The target was a PhnB-like domain-containing protein.

Target sequence: MKLGATLYIKNSFEAVERYKEAFGLTLGYHVIHDEEEIGQHFFHASLMCGEEEIFAVSEFGNYLEDRHLAEITLSRHNTELGLGLGSEEAVKKAFSVLSEGGMVISPVGSAPWNACVAQVVDKYGIGWCICI

Starting binder: GYTTSGGSGAADRVIELYFQIRERSRQLLADPDDAEVRREFEDLVREAVKLLESAGIKSPVFRFHMLRRIQALYRLVN

Co-folded model of the target and the binder:
């Protein structure tokens, strides 16, 4: 069984660069769509840790169905992504990047199950639980 | 237009099919009774889904994303 996640984000070029910085990811297979009214954006941008695909970023365009799905999808806030980053240094780096322009839910600190945990909603509205 | 990063012929073909399906959906919204466009739409969807299920597409992230996009276009005109 395999899980696949796509993050629907309005400022996709900025978001991809931020996630590369926050998590040390690299850009994999991607598709740039150029729409007259909104310009260039990622239709699909895969984010990789080595050879492993972690998630994708996608931006909805201005086509009728895209606008409807964007309204429904971007208004949701009931999902949080958990990411084990392997070290306190990596957690603190991700927290610093993700918290800029975002909302800190729980600052970096210890929990009974993990020595270094943080929870943040980033500026794109994506909820993160980052830990060792 | 659109530009792919390349490196996967199967993924590039799926993207090509997606935008062809999208164009037919636009035509069907303007003329819902165009039987030739509707047949082309259905054939393109069938081809894209078959390719997404094939061994050439290994990414579950890409597969689920593209299936969702195709399903949205399908429901738009059906």

All structures and binding effects here were computed rather than measured, and may be mistaken.

The first mutant combined D12F and A72D. Binder D12 had hydrogen-bonded to target Y29, and binder A72 had rested against target E65 and L69. The predicted interface was worse than that of the starting design. The phenylalanine only grazed Y29, while the aspartate lay against E65 alone. Lost hydrogen bonds and neighboring negative charges were both plausible costs.

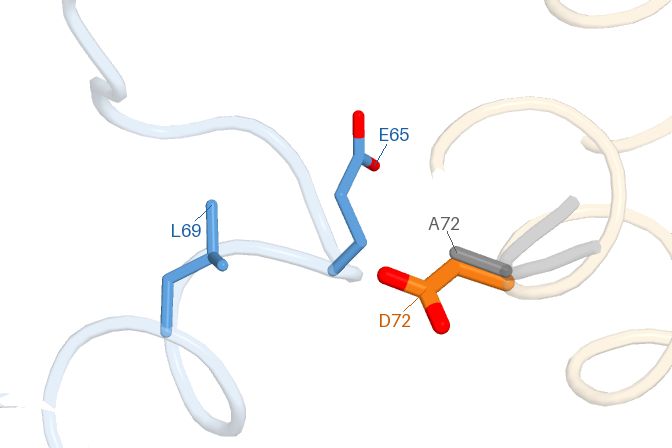
A72D is shown with the old side chain in gray, the new one in orange, and target E65 and L69 in blue. Throughout, dashed lines are the polar contacts of just the one model drawn; a bond that most other predictions lack is treated as absent in the text.

D12N came with H65P, which replaced a histidine that touched target T6, Y8 and F43 and hydrogen-bonded to target H44 and S58. This mutant was expected to be less able to bind. The asparagine kept a hydrogen bond to target Y29, but the proline reached only T6. Besides giving up polar contacts, proline may have strained the binder's third helix.

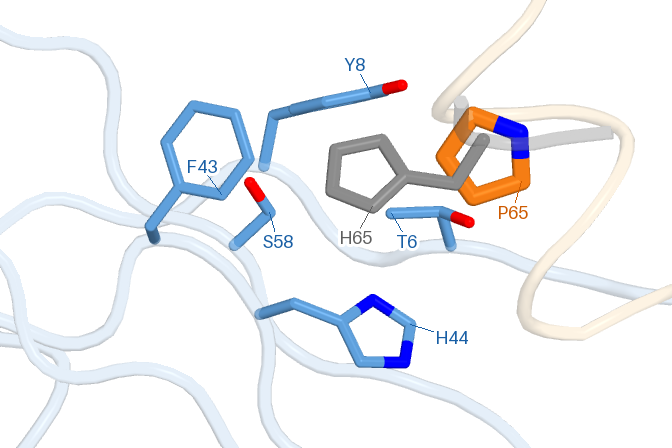
H65P is shown with target T6, Y8, F43, H44 and S58.

A11N and I15A altered the first helix, where the alanine had touched target Y29 and the isoleucine target V31 and F43. Modelled binding held roughly steady. Binder N11 added a backbone hydrogen bond to Y29, while A15 fell short of F43 and scarcely reached V31. Gain and loss may have cancelled, and neither substitution was kept.

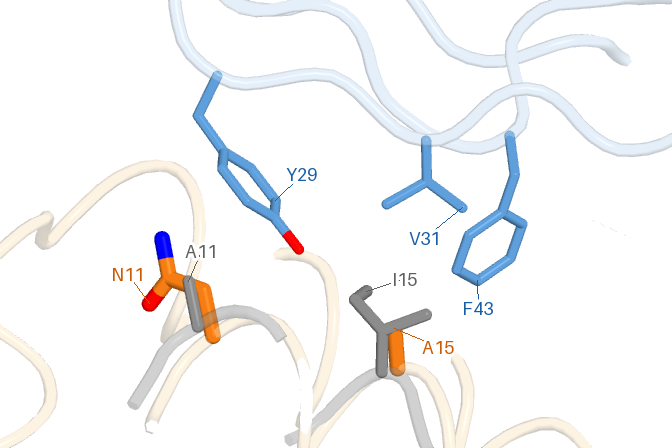
I15A and A11N are shown with target Y29, V31 and F43.

Y18R and L76D replaced a tyrosine lying against target F43 and a leucine against target Y63 and L64. The predicted grip neither tightened nor loosened appreciably. The arginine retained F43 and formed a salt bridge with target E65, while the aspartate paired with target R67 and hydrogen-bonded to target H68. Charge pairing apparently offset the lost nonpolar contact, and the starting design stayed.

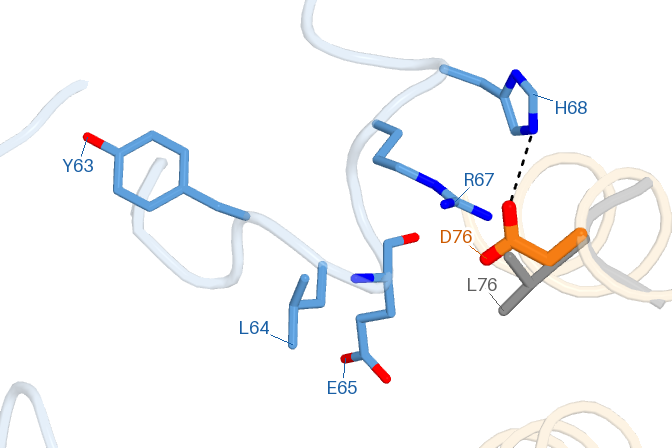
L76D is shown with target Y63, L64, R67 and H68.

S8N and V61I changed a loop serine beside target Y29 and a valine against target G4, E53 and A56. The interface was predicted to be better than the starting one. The asparagine still touched Y29, and the isoleucine added target F55 to the valine's contacts. Fuller hydrophobic packing was a likely reason, although neither substitution was tested alone. This became the best design so far.

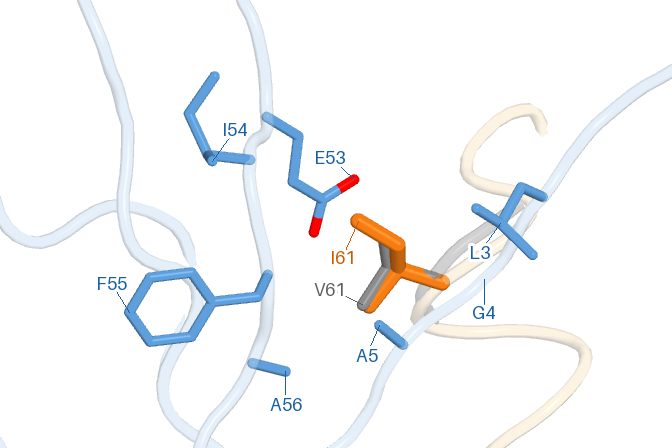
V61I is shown with target G4, E53, F55 and A56.

On that background, S59T and L73V replaced a serine hydrogen-bonded to target E53 and a leucine that now touched target E65. The pair was expected to leave the binder less able to bind. Both new residues kept those interactions, and the threonine also leaned on E53, so the contacts did not explain the decline.

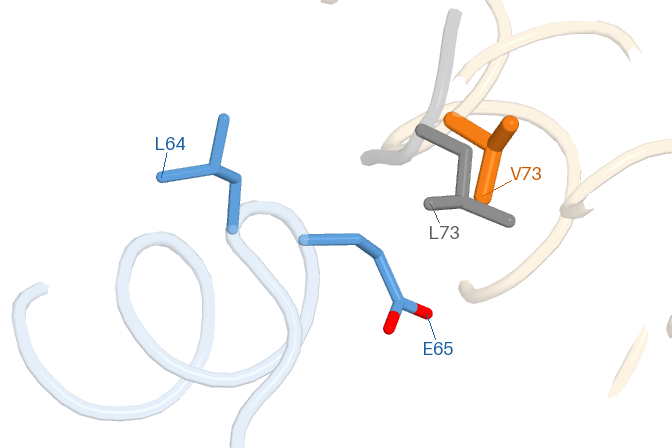
L73V is shown with target L64 and E65.

Y18W was tried with H65L. The tyrosine had touched target F43 and Y63 and hydrogen-bonded to target E65, while the histidine had bonded to target H44 and S58. Modelled binding dropped. The tryptophan touched only F43, and the leucine only target Y8 and H44. Both sites probably needed well-placed polar groups as well as bulk.

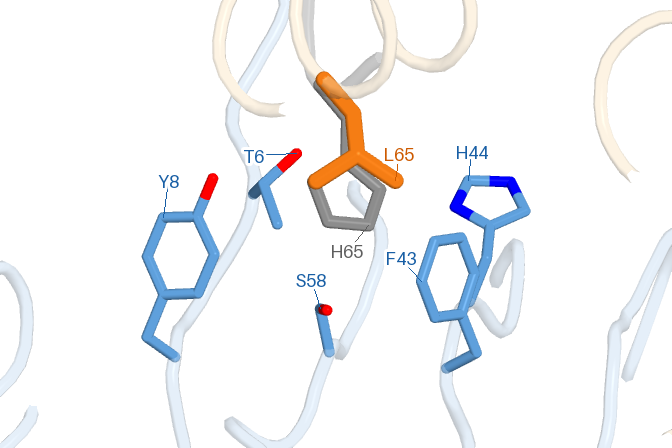
H65L is shown with target T6, Y8, F43, H44 and S58.

I15V, R22H and Q71R came together. The isoleucine had touched target V31 and F43, the arginine had paired with target E35 and touched target Y63, and the glutamine had no lasting partner. The predicted grip tightened. Binder H22 gave up the salt bridge but lay against target Y63 and L64, hydrogen-bonding to the latter's backbone, and binder L29 also reached L64. The valine kept only V31, and binder R71 stayed free. A closer fit around L64 may have helped, though the credit could not be divided. All three were carried forward.

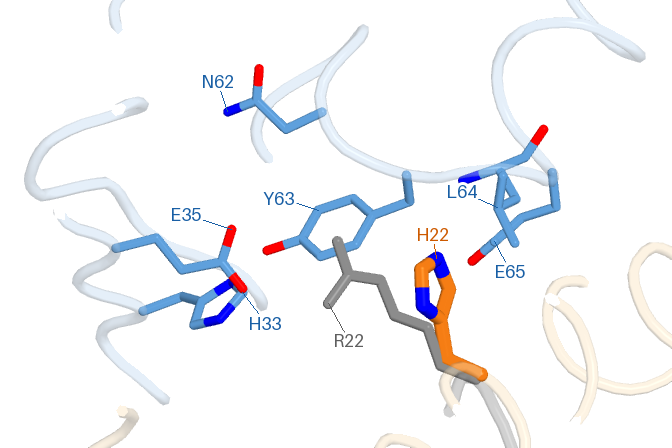
R22H is shown with target E35, Y63 and L64.

Y2S and L29K replaced a strand tyrosine against target V31 and H33 and the leucine against target L64. The computed interface was worse than that of the best design so far. The serine kept only H33, and the lysine merely brushed target E65, suggesting that nonpolar contact mattered at one or both sites.

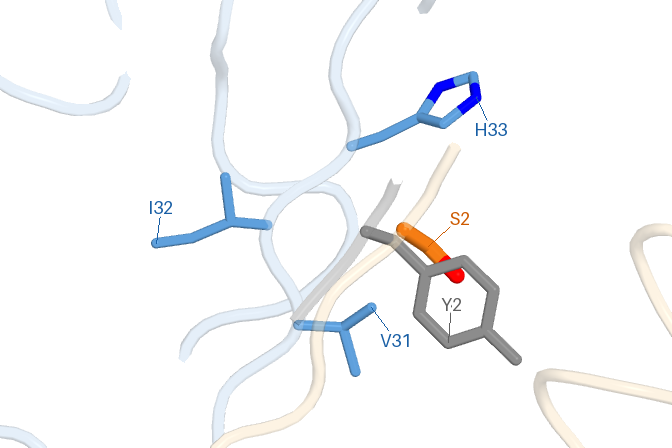
Y2S is shown with target V31, I32 and H33.

H65T and R69V changed the histidine bonded to target H44 and an arginine that touched target F43, hydrogen-bonded to target S58 and formed salt bridges with target E65 and D66. This mutant was predicted to bind less well. The threonine hydrogen-bonded to target T6 instead, and the valine touched only target F60. Removing a positive charge from this acidic patch probably contributed.

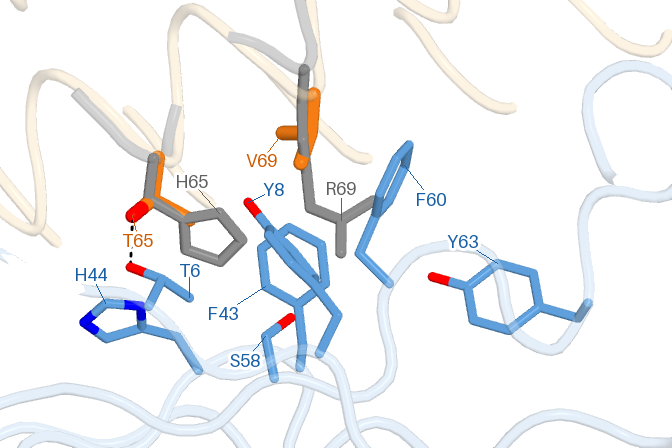
R69V and H65T are shown with target T6, F43, H44, S58 and F60.

F19Q and A72L replaced a phenylalanine among target H33, F43 and Y63 and an alanine beside target E65. Binding fell in the model. The leucine reached target L69, but the glutamine found no stable partner, and binder Y18 lost Y63 and E65. The missing ring may have supported a cluster of aromatic contacts.

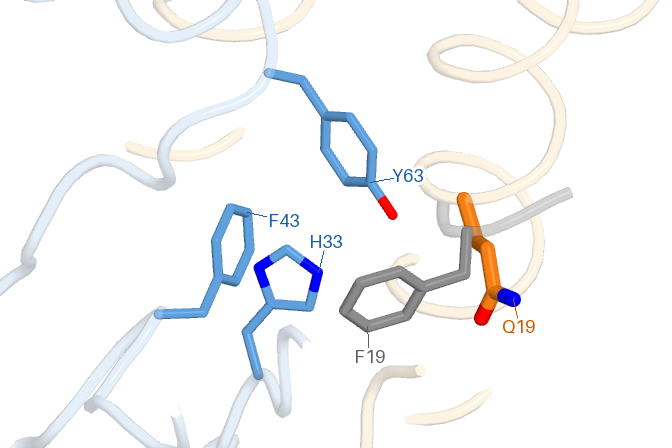
F19Q is shown with target H33, F43 and Y63.

T3S, S59H and M66W altered residues that had, respectively, paired backbones with target I32, hydrogen-bonded to target E53 and touched target F43. The predicted grip loosened sharply. The serine preserved the backbone pairing, the histidine lost E53, and the tryptophan spread across target V31, F43 and H44. The whole binder shifted, perhaps to accommodate that large ring.

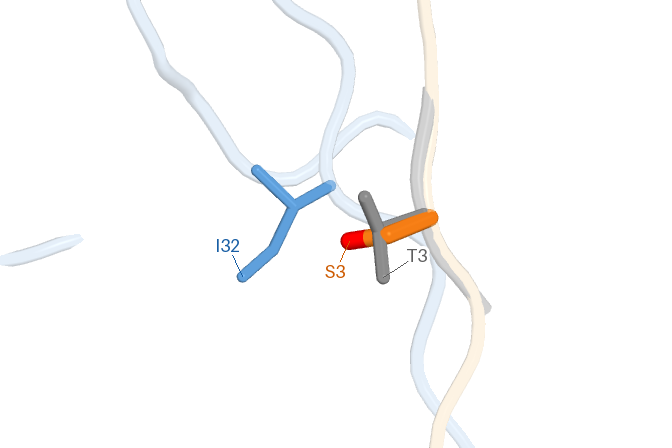
T3S is shown with target I32.

T3S returned with G6E and Q27R. The threonine had paired with target I32, the glycine had skimmed target Y29, and the glutamine had no regular contact. The predicted interface about equalled that of the best design so far, which was retained. Contacts at all three positions were unchanged. This suggested that S59H, M66W or both, rather than T3S, had driven the previous loss.

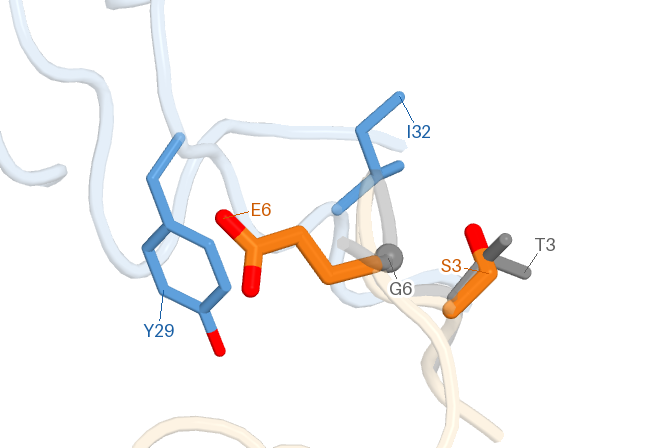
T3S and G6E are shown with target Y29 and I32.

D12N, I61D and F62L replaced the aspartate bonded to target Y29, the isoleucine against target G4, E53 and F55, and a phenylalanine against target Y29 and H44. The mutant was expected to be far less able to bind. The asparagine and leucine kept their partners. Binder D61 hydrogen-bonded to the backbone of target A5 but sat close to E53, making charge repulsion a likely contributor.

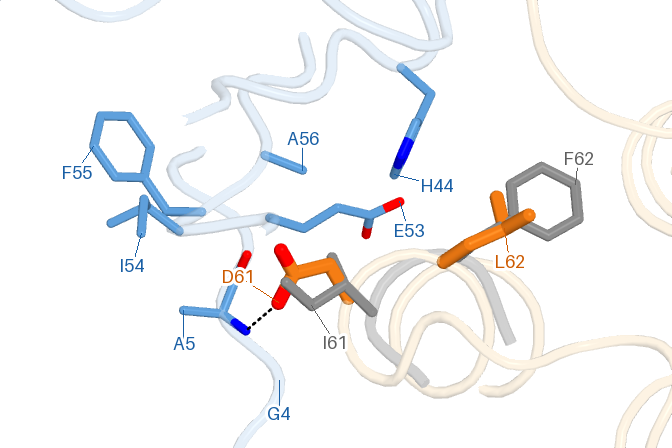
I61D and F62L are shown with target G4, A5, H44, E53 and F55.

T3W, D12L and Y18F changed residues hydrogen-bonded to target I32, Y29 and E65, respectively. Modelled binding dropped steeply. The tryptophan kept the backbone pairing and added contact with target D34, but the leucine hardly met Y29, and the phenylalanine lost both the E65 bond and contact with target Y63. The missing polar groups offered a plausible explanation.

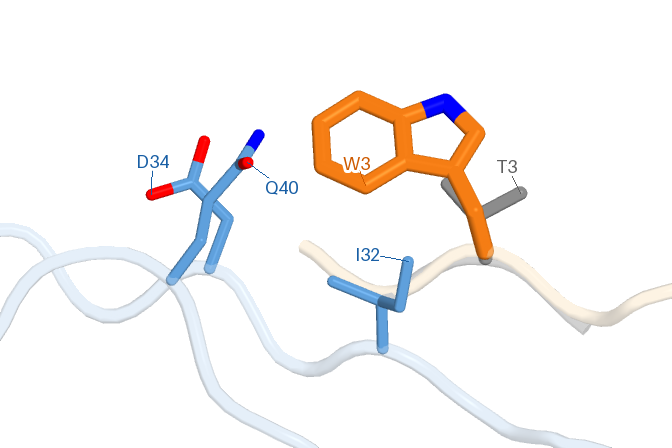
T3W is shown with target I32, D34 and Q40.

L44R and Y74V altered residues in the second and third helices, neither in sustained contact with the target. The computed grip tightened. The new residues made no sustained contact either, so the interface offered no explanation. Both substitutions joined the best design so far.

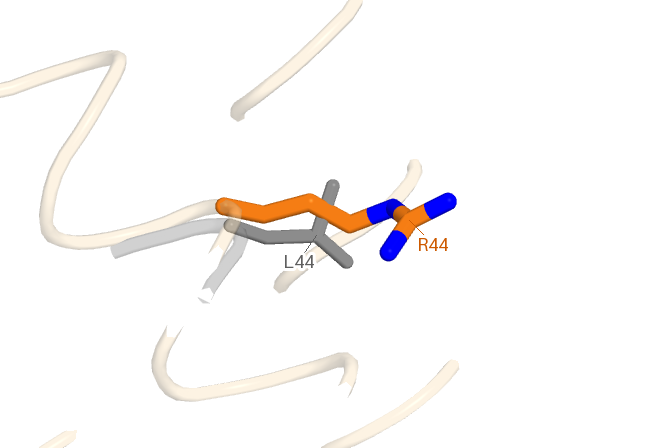
L44R is shown with no target residue near enough to draw.

T4I and R69N replaced a threonine against target V31 and the arginine engaging target F43, S58, E65 and D66. The interface was predicted to be far worse than that of the best design so far. The isoleucine touched target Y29 instead, and the asparagine kept only F43. Like valine, this short, neutral side chain probably could not stand in for arginine's reach and charge.

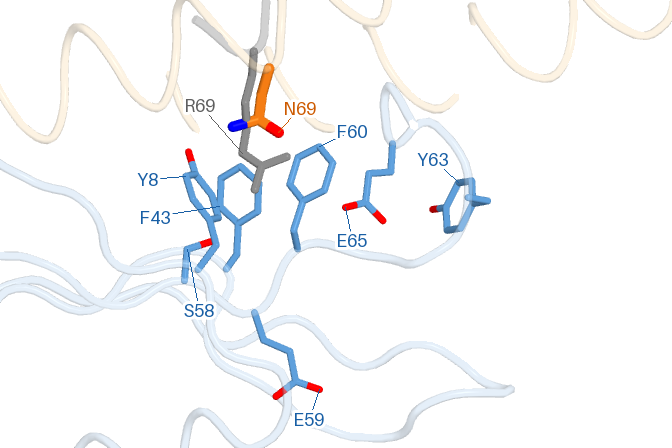
R69N is shown with target F43, S58 and E65.

R26K and R46A changed one arginine that faintly touched target L64 and another with no consistent contact. The mutant was predicted to be about as able to bind, and was not kept. The lysine settled against L64 and the alanine stayed free, suggesting that neither arginine was essential.

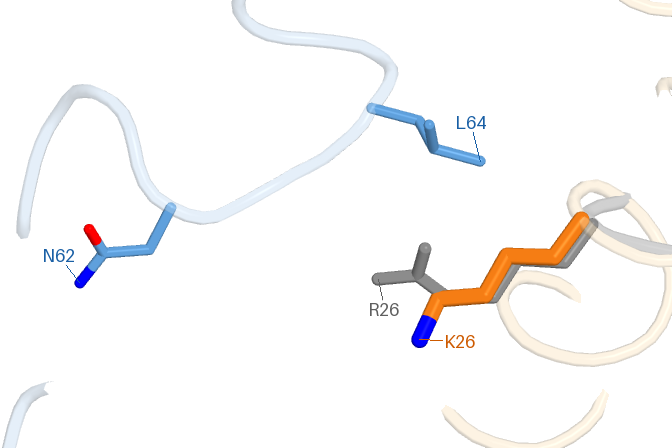
R26K is shown with target N62 and L64.

V15D and Y18Q replaced the valine against target V31 and the tyrosine engaging target F43, Y63 and E65. Predicted binding fell greatly. The aspartate stayed on V31 and hydrogen-bonded to target H33, but the glutamine kept only F43, while binder Y2 lost V31 and binder F19 lost H33. Adding a charge and removing a ring probably disrupted this largely nonpolar patch.

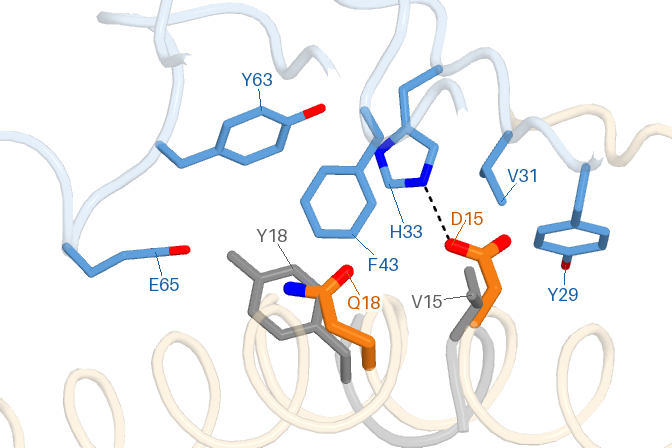
Y18Q and V15D are shown with target V31, H33, F43, Y63 and E65.

The best design overall carried S8N, I15V, R22H, L44R, V61I, Q71R and Y74V, and was predicted to bind far better than the starting design.

Final binder: GYTTSGGNGAADRVVELYFQIHERSRQLLADPDDAEVRREFEDRVREAVKLLESAGIKSPIFRFHMLRRIRALVRLVN

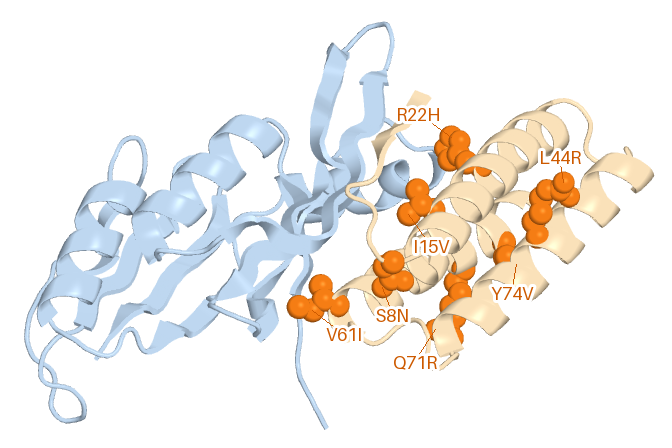
The final complex is shown with the target in pale blue, the binder in pale orange and the substituted side chains as orange spheres.

Because substitutions came in groups, the lessons for single positions remained inferences. The predictions favored a binder whose first strand paired backbones with target H30, I32 and D34, with aromatic residues at binder positions 2 and 19 near target H33. They also favored aspartate at binder position 12 to bond with target Y29, a nonpolar side chain at 15, tyrosine at 18 to combine packing with a bond to target E65, and histidine at 22 and leucine at 29 around target L64.

Further along the binder, the predictions favored serine at 59 for target E53, isoleucine at 61 for target F55, histidine at 65 for target H44, and arginine at 69 for target E65 and D66. They disfavored mutants that placed acids at binder positions 15, 61 or 72, put a bulky ring at 66, removed the rings at 2 or 19, or gave up the polar interactions of binder D12, Y18, H65 and R69.